Mutating a nanobody against a Microbacteriaceae thioredoxin family protein

The target, a thioredoxin family protein from Microbacteriaceae (possibly a single domain): MKLLFFASSFCEPCIQTRAVLDQASTLVPALTIAELDAVSHEAEAERAGIRSTPTVIVLDQDDAEVFRAEGVPTLNQVLVALAKAV

The starting nanobody: EVQLVESGGGLVQPGGSLRLSCAASGSISDFYAMAWYRQAPGKGRELVAGITSDDRIKYADSVKGRFTISRDNAKNTLYLQMNSLRPEDTAVYYCAFQTEGSRGRLSKDYWGQGTLVTVSS

The predicted pose of the binder on its target:
């Protein structure tokens, strides 16, 4: 299961989100996280429809989006999304 | 393992100046972003100034024209020159360094323990 985390520099909510995702990674060892700076990865952010940072996207095995949060997600929201992506 | 140690805080009168330093135990050229944050009692932590590895700089509106961020890669040190200090600048100041994230890795945030700046007559 895969999670995309679009972030930017000097972004306090991005720091909070990273802490949540770090916790999720500890609880779900199979989780793969890609952190992408939205400015440096403008084309990928555009394809994903990123409007703000942070944005967290969970993908299933077929790379289909099963969850998206704009802003700081809770740990429970992330864990539920990961369960859907199995 | 990178450790960050702030110094240069203290008590100063309104209108005074202080220079904060953040010494890193490793090379600061390995970091994507470096910043100063501050937290006043009973308030949330806020960005003061940040500088990226390619020298893009951002300041909080409340400090523009008064504060200057800089770095010295040879000394592995981040600086904050604070001029024209006001009572509302009173806070604990933290330096923070961030590694670059990738397709297989979260970035990592490193924090100092903070240095107190008190601006009071």
């Amino acid at each position: 299961m895969k999670l995309l985390f679009f972030a930017s520099s000097f972004c306090e909510p991005c720091i909070q989100t990273r802490a949540v995702l770090d916790q999720a990674s500890t609880l779900v060892p199979a989780l793969t996280i890609a952190e992408l700076d939205a400015v440096s990865h403008e084309a990928e952010a555009e394809r994903a429809g990123i409007r703000s940072t942070p944005t967290v996207i969970v993908l299933d095995q077929d790379d289909a989006e099963v969850f998206r949060a704009e802003g700081v997600p809770t740990l429970n929201q992330v864990l539920v999304a990961l369960a859907k992506a199995v | 393992e990178v450790q960050l140690v702030e110094s240069g805080g203290g008590l100063v009168q309104p209108g005074g100046s202080l220079r904060l330093s953040c010494a890193a135990s490793g090379s600061i050229s390995d970091f994507y972003a470096m910043a100063w944050y501050r937290q006043a009692p009973g308030k949330g932590r806020e960005l003061v100034a940040g500088i990226t590895s390619d020298d893009r700089i951002k300041y909080a509106d409340s400090v523009k024209g008064r504060f200057t961020i800089s770095r010295d890669n040879a000394k592995n040190t981040l600086y904050l020159q604070m001029n024209s200090l006001r009572p509302e600048d009173t806070a604990v100041y933290y330096c923070a360094f961030q590694t670059e994230g990738s397709r297989g890795r979260l970035s990592k945030d490193y924090w100092g323990q903070g240095t107190l700046v008190t601006v009071s007559s």

All structures and binding effects here came from computation, and none was measured. Numbering is sequential along each chain and follows no antibody scheme.

The site included the target's loop residue F10, surrounded by binder A33, A35, L47, T52 and K58. Along a target helix, E12 paired with binder R45, R18 paired with binder D109, and I15 met binder W111. The binder's CDR3 also formed backbone hydrogen bonds with the target strand carrying I33 and E35. Each variant was made from the best design so far, called the parent sequence.

1. S107A, in CDR3, was predicted to improve binding. The serine side chain had hydrogen-bonded to target R18 and E35. Alanine gave up those bonds but kept the packing against R18 and the backbone bond to E35, so the hydroxyl may not have repaid the cost of shedding its water. S107A was carried forward.

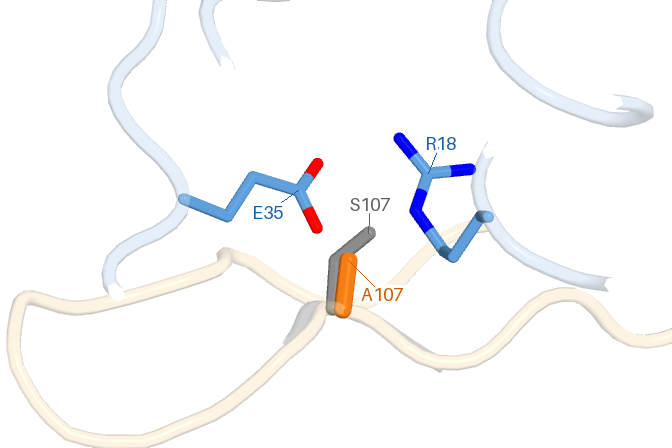
S107A beside target R18 and E35, with the old side chain gray, the new one orange and target residues blue. Each close-up shows one of several predicted models, with close polar atoms joined by dashes; the description keeps to bonds found in a majority of the models.

2. There was reason to expect that A33W+A107Q would make binding far weaker. The CDR1 alanine had rested against target F10 and the CDR3 alanine against target R18, but the variant could not be placed reliably. Either larger side chain might have crowded its site.

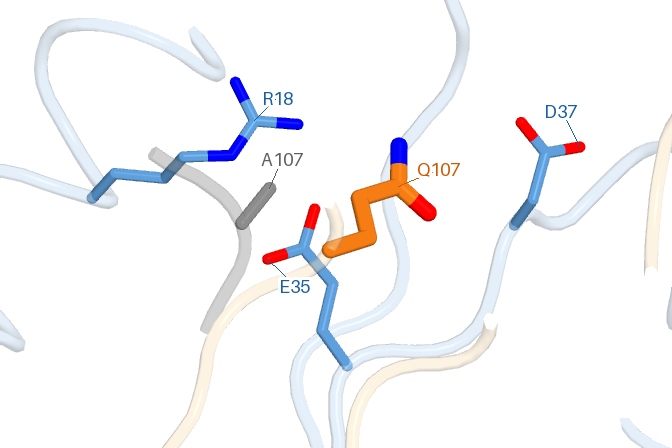
A107Q with target R18, E35 and D37.

3. With I51L+K108T, the modelled complex was about as tight as before. Position 51 in CDR2 only grazed target F10 with either side chain, and position 108 in CDR3 made no lasting contact, so there was probably little to gain or lose. Neither mutation was kept.

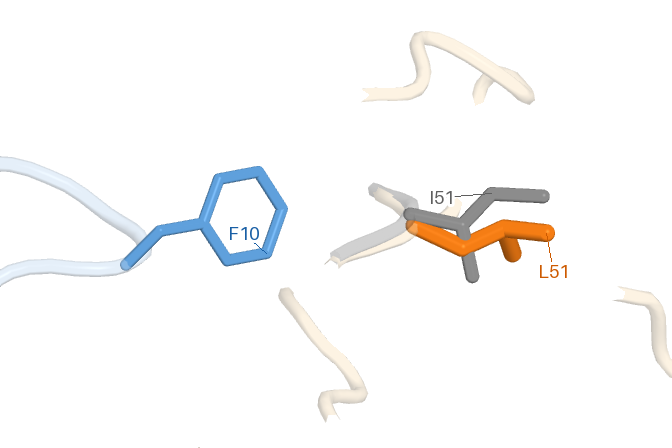
I51L with target F10.

4. The binder bearing A107Q+D109N was predicted to engage the target far less tightly than the parent sequence. Both CDR3 positions had touched target R18, and D109 had formed a salt bridge with it. No dependable binding geometry remained. Losing the charge was a plausible cause, although glutamine at 107 could also have contributed.

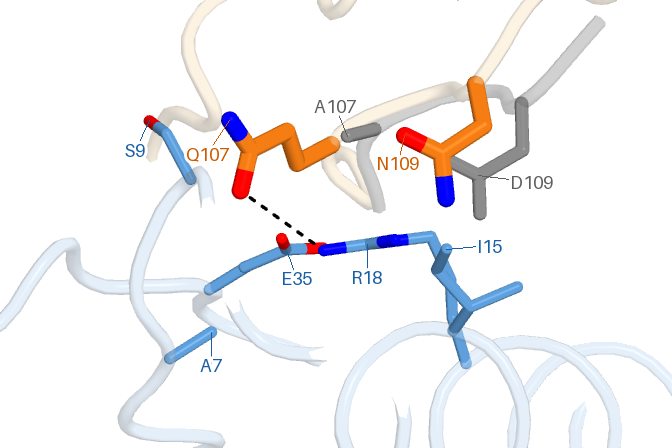
A107Q+D109N with target A7, S9, I15, R18 and E35.

5. For A35I, the prediction was much worse binding. This CDR1 alanine had packed against target F10, and replacing it alone left the complex without a trustworthy arrangement. Isoleucine is also nonpolar, which suggested that its branched bulk did not fit beside the ring.

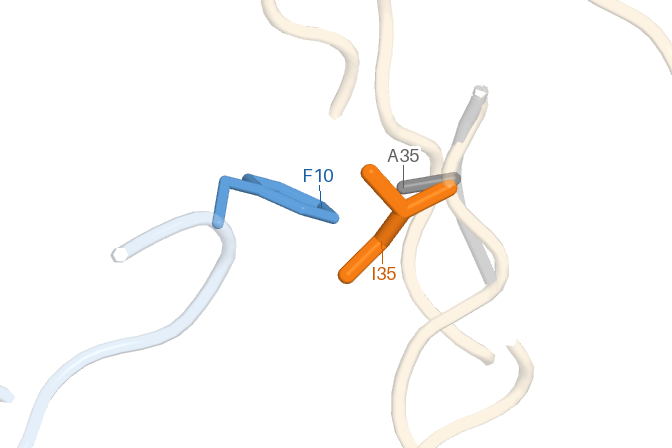
A35I laid onto the parent sequence's pose, with target F10.

6. In the predictions, Q98T+L106M appeared to compromise binding severely. Within CDR3, Q98 had only brushed target R18, whereas L106 had nestled among target F5, R18, L21, D22, I33 and E35. The variant's placement was uncertain. Disturbing the leucine's fit seemed the likelier cause, but neither mutation was tried alone.

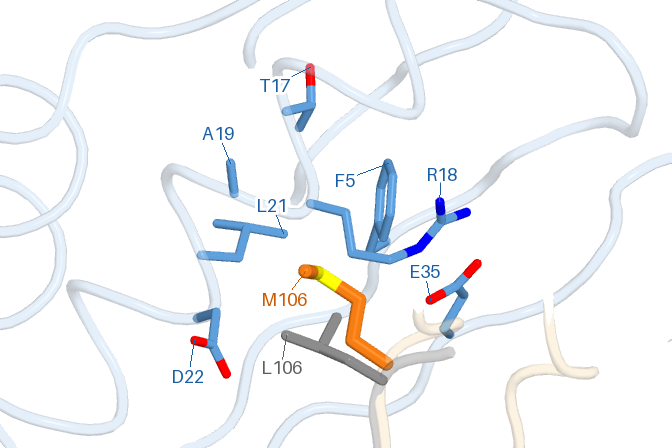
L106M laid onto the parent sequence's pose, with target F5, T17, R18, A19, L21, D22 and E35.

7. Q98D+R103Y was expected to make binding far weaker. In CDR3, R103 had packed against target L36 and formed a salt bridge with target E44, while Q98 had scarcely reached target R18. With no reliable structure for the variant, the loss could not be assigned to either the new acid or the new ring.

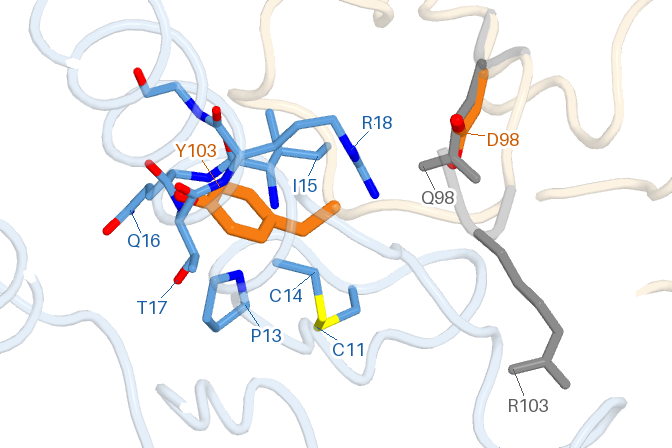
Q98D+R103Y laid onto the parent sequence's pose, with target C11, P13, C14, I15, Q16, T17, R18 and A19.

8. When R103D was introduced, computed binding was about the same. Aspartate lost the arginine's contacts with target L36 and E44 and only skimmed target I33 and A34. Meanwhile, binder G104 gained a backbone hydrogen bond with target I33, which may have compensated. The salt bridge thus looked dispensable, though the parent sequence stayed unchanged.

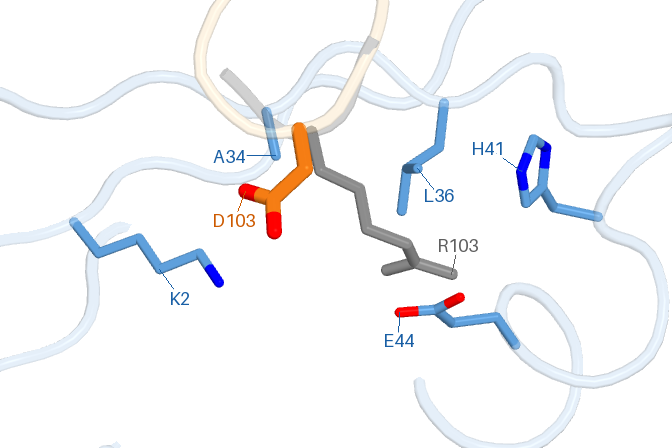
R103D with target K2, A34, L36, H41 and E44.

9. The binder bearing A107K was modelled to hold the target less tightly than the parent sequence. Lysine kept alanine's contacts and added packing against target E35. Elsewhere, however, binder Y32 lost its hydrogen bond to target D37, binder S102 its backbone bond to target E35, and binder R103 its packing against target L36. Accommodating the long side chain probably unsettled these contacts.

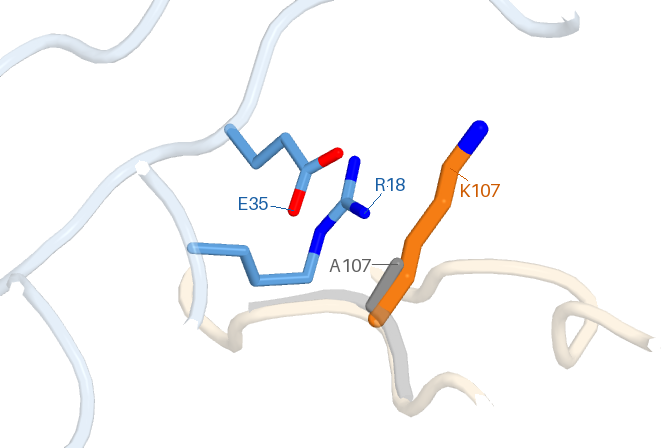
A107K with target R18 and E35.

10. For G50A+G104S, the forecast was far worse binding. G50 in CDR2 had lightly touched target F10, as G104 in CDR3 had target I33, and no convincing complex emerged. Such faint contacts did not explain so large a loss.

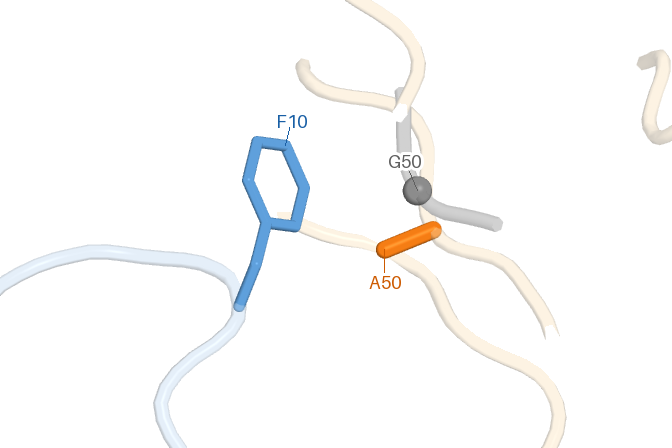
G50A with target F10.

11. As modelled, G104Y+A107S appeared to compromise binding badly, leaving the binder's position unresolved. Binder G104 had grazed target I33, and binder A107 had contacted target R18 and E35. Serine at 107 merely restored the starting residue, which had supported a defined interface, so suspicion fell mainly on tyrosine. Its rigid ring may have fitted poorly beside the target strand.

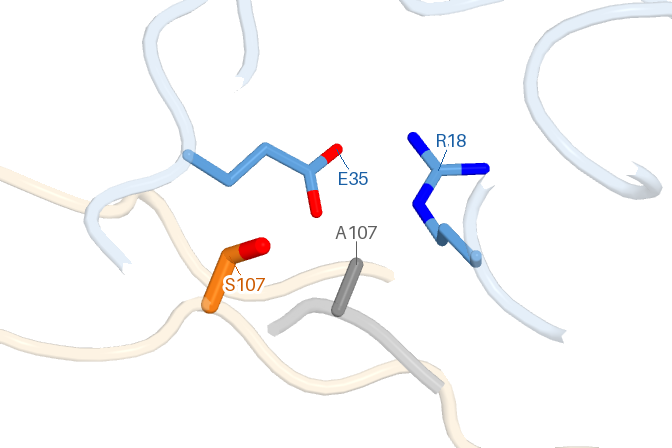
A107S with target R18 and E35.

12. There was reason to expect much weaker binding from G50T+L106I, which could not be positioned with confidence. Threonine added bulk where glycine had just reached target F10. Isoleucine moved the branch point of a side chain that had fitted among target F5, L21, I33 and their neighbours. Either change of shape could have been responsible.

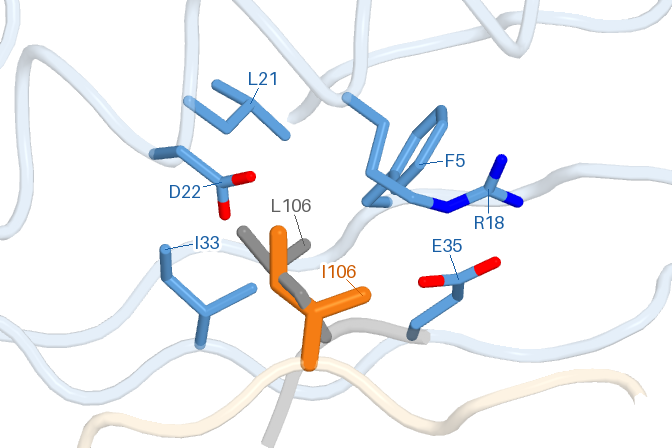
L106I with target F5, R18, L21, D22, I33 and E35.

13. With A33V+R103G, the predicted complex was far weaker. Valine still packed against target F10, but glycine lost the contacts with target L36 and E44, and the binder shifted. Binder Y32, A35 and S102 lost their interactions with target D37, F10 and E35, respectively. Since R103D had been tolerated, crowding by valine or added flexibility from glycine seemed likelier than the missing salt bridge alone.

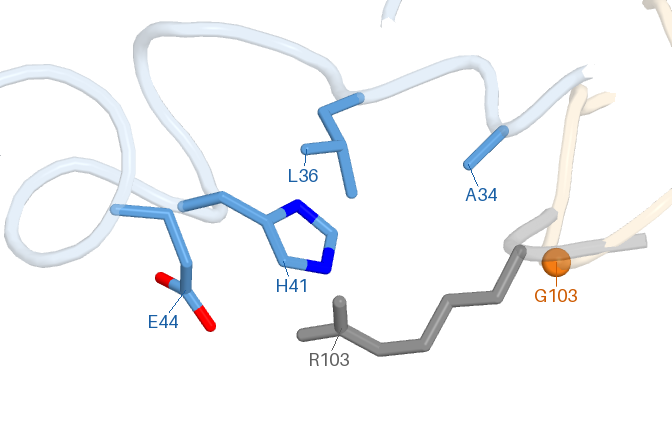
R103G with target A34, L36, H41 and E44.

14. The binder bearing S102D+G104M was predicted to engage the target more tightly than the parent sequence. In CDR3, position 102 kept its backbone hydrogen bond with target E35, and methionine packed against target T32, whereas glycine had only brushed I33. A flexible nonpolar chain lying against the strand could explain the gain, though aspartate may have contributed. Both mutations were carried forward.

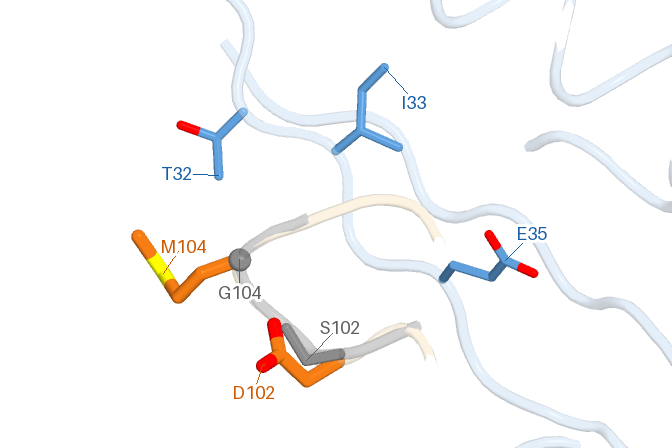
S102D+G104M with target T32, I33 and E35.

15. For Q98Y+D109Y, the computed result was far worse binding, with no dependable placement. Binder D109 had packed against target R18 and paired with its charge, while Q98 had hardly touched it. Removing the acid again accompanied a large loss, but the added rings might also have clashed.

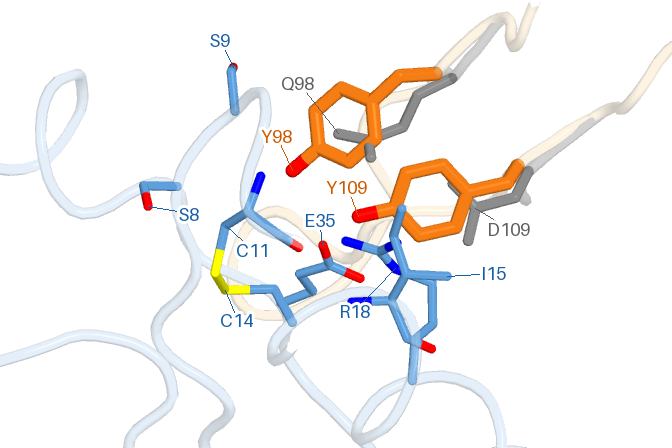
Q98Y+D109Y laid onto the parent sequence's pose, with target S8, S9, C11, C14, I15, R18 and E35.

16. In the predictions, Y32F+M34I appeared to boost binding. In CDR1, phenylalanine kept the packing against target D37 but dropped tyrosine's hydrogen bonds to target D37 and S40. Position 34 remained at the fringe of target F10. These contacts did not explain the gain, and neither mutation could be credited alone. Both were kept.

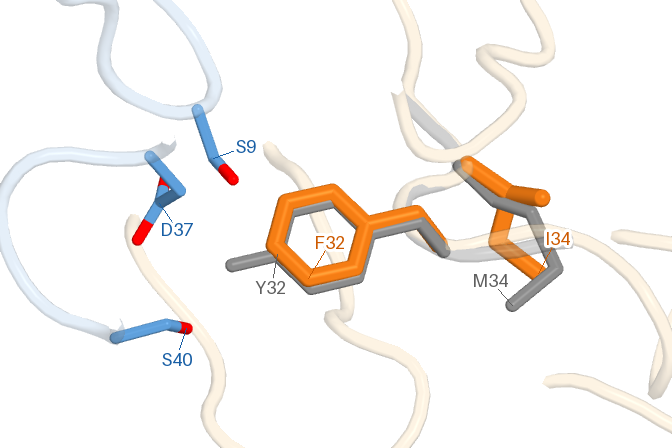
Y32F+M34I with target S9, D37 and S40.

17. A33S was expected to make binding weaker. Like alanine, serine at this CDR1 position packed against target F10, but a polar hydroxyl was probably a poorer neighbour for the nonpolar ring. Alanine was retained.

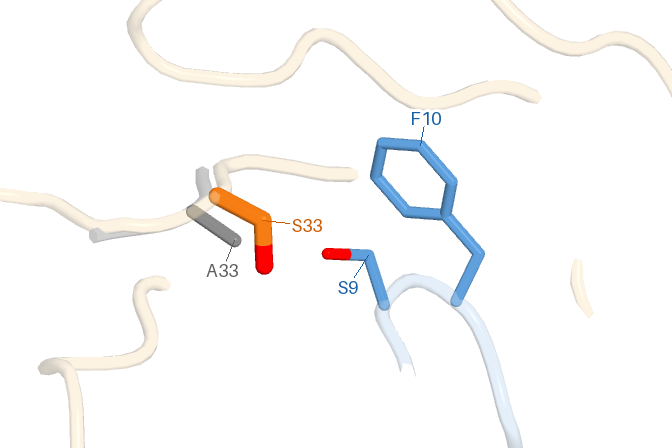
A33S with target S9 and F10.

The best design was variant 16, carrying Y32F+M34I+S102D+G104M+S107A. Its interface was modelled with confidence, and it was predicted to bind far better than the starting nanobody.

Its sequence: EVQLVESGGGLVQPGGSLRLSCAASGSISDFFAIAWYRQAPGKGRELVAGITSDDRIKYADSVKGRFTISRDNAKNTLYLQMNSLRPEDTAVYYCAFQTEGDRMRLAKDYWGQGTLVTVSS

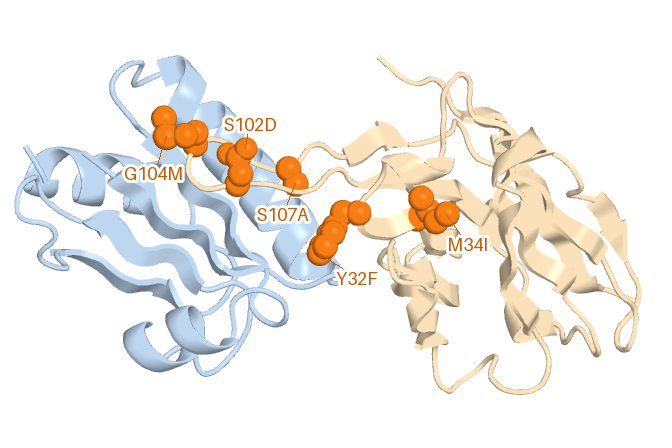
The final complex, with the target pale blue, the binder pale orange and side chains that differ from the start as orange spheres.

Around target F10, the predictions favored small nonpolar side chains at binder positions 33 and 35, alongside L47, T52 and K58. Along the target helix, they favored keeping L106 and an acidic D109 facing R18, although both were only mutated in pairs. Binder R45 paired with target E12, and binder Y37 and W111 covered target I15, but these were never varied. The preferred CDR3 kept its backbone bonds to target I33 and E35, with alanine at 107 and the combination of D102 and M104. In CDR1, F32 was favored together with I34.

The clearest things to avoid were bulk at binder position 35, a hydroxyl at 33 and lysine at 107. Tyrosine at 104 also looked unfavorable, and every pair that altered G50 or Q98 fared badly. Overall, the predictions favored a close nonpolar fit and intact backbone pairing over side-chain hydrogen bonds.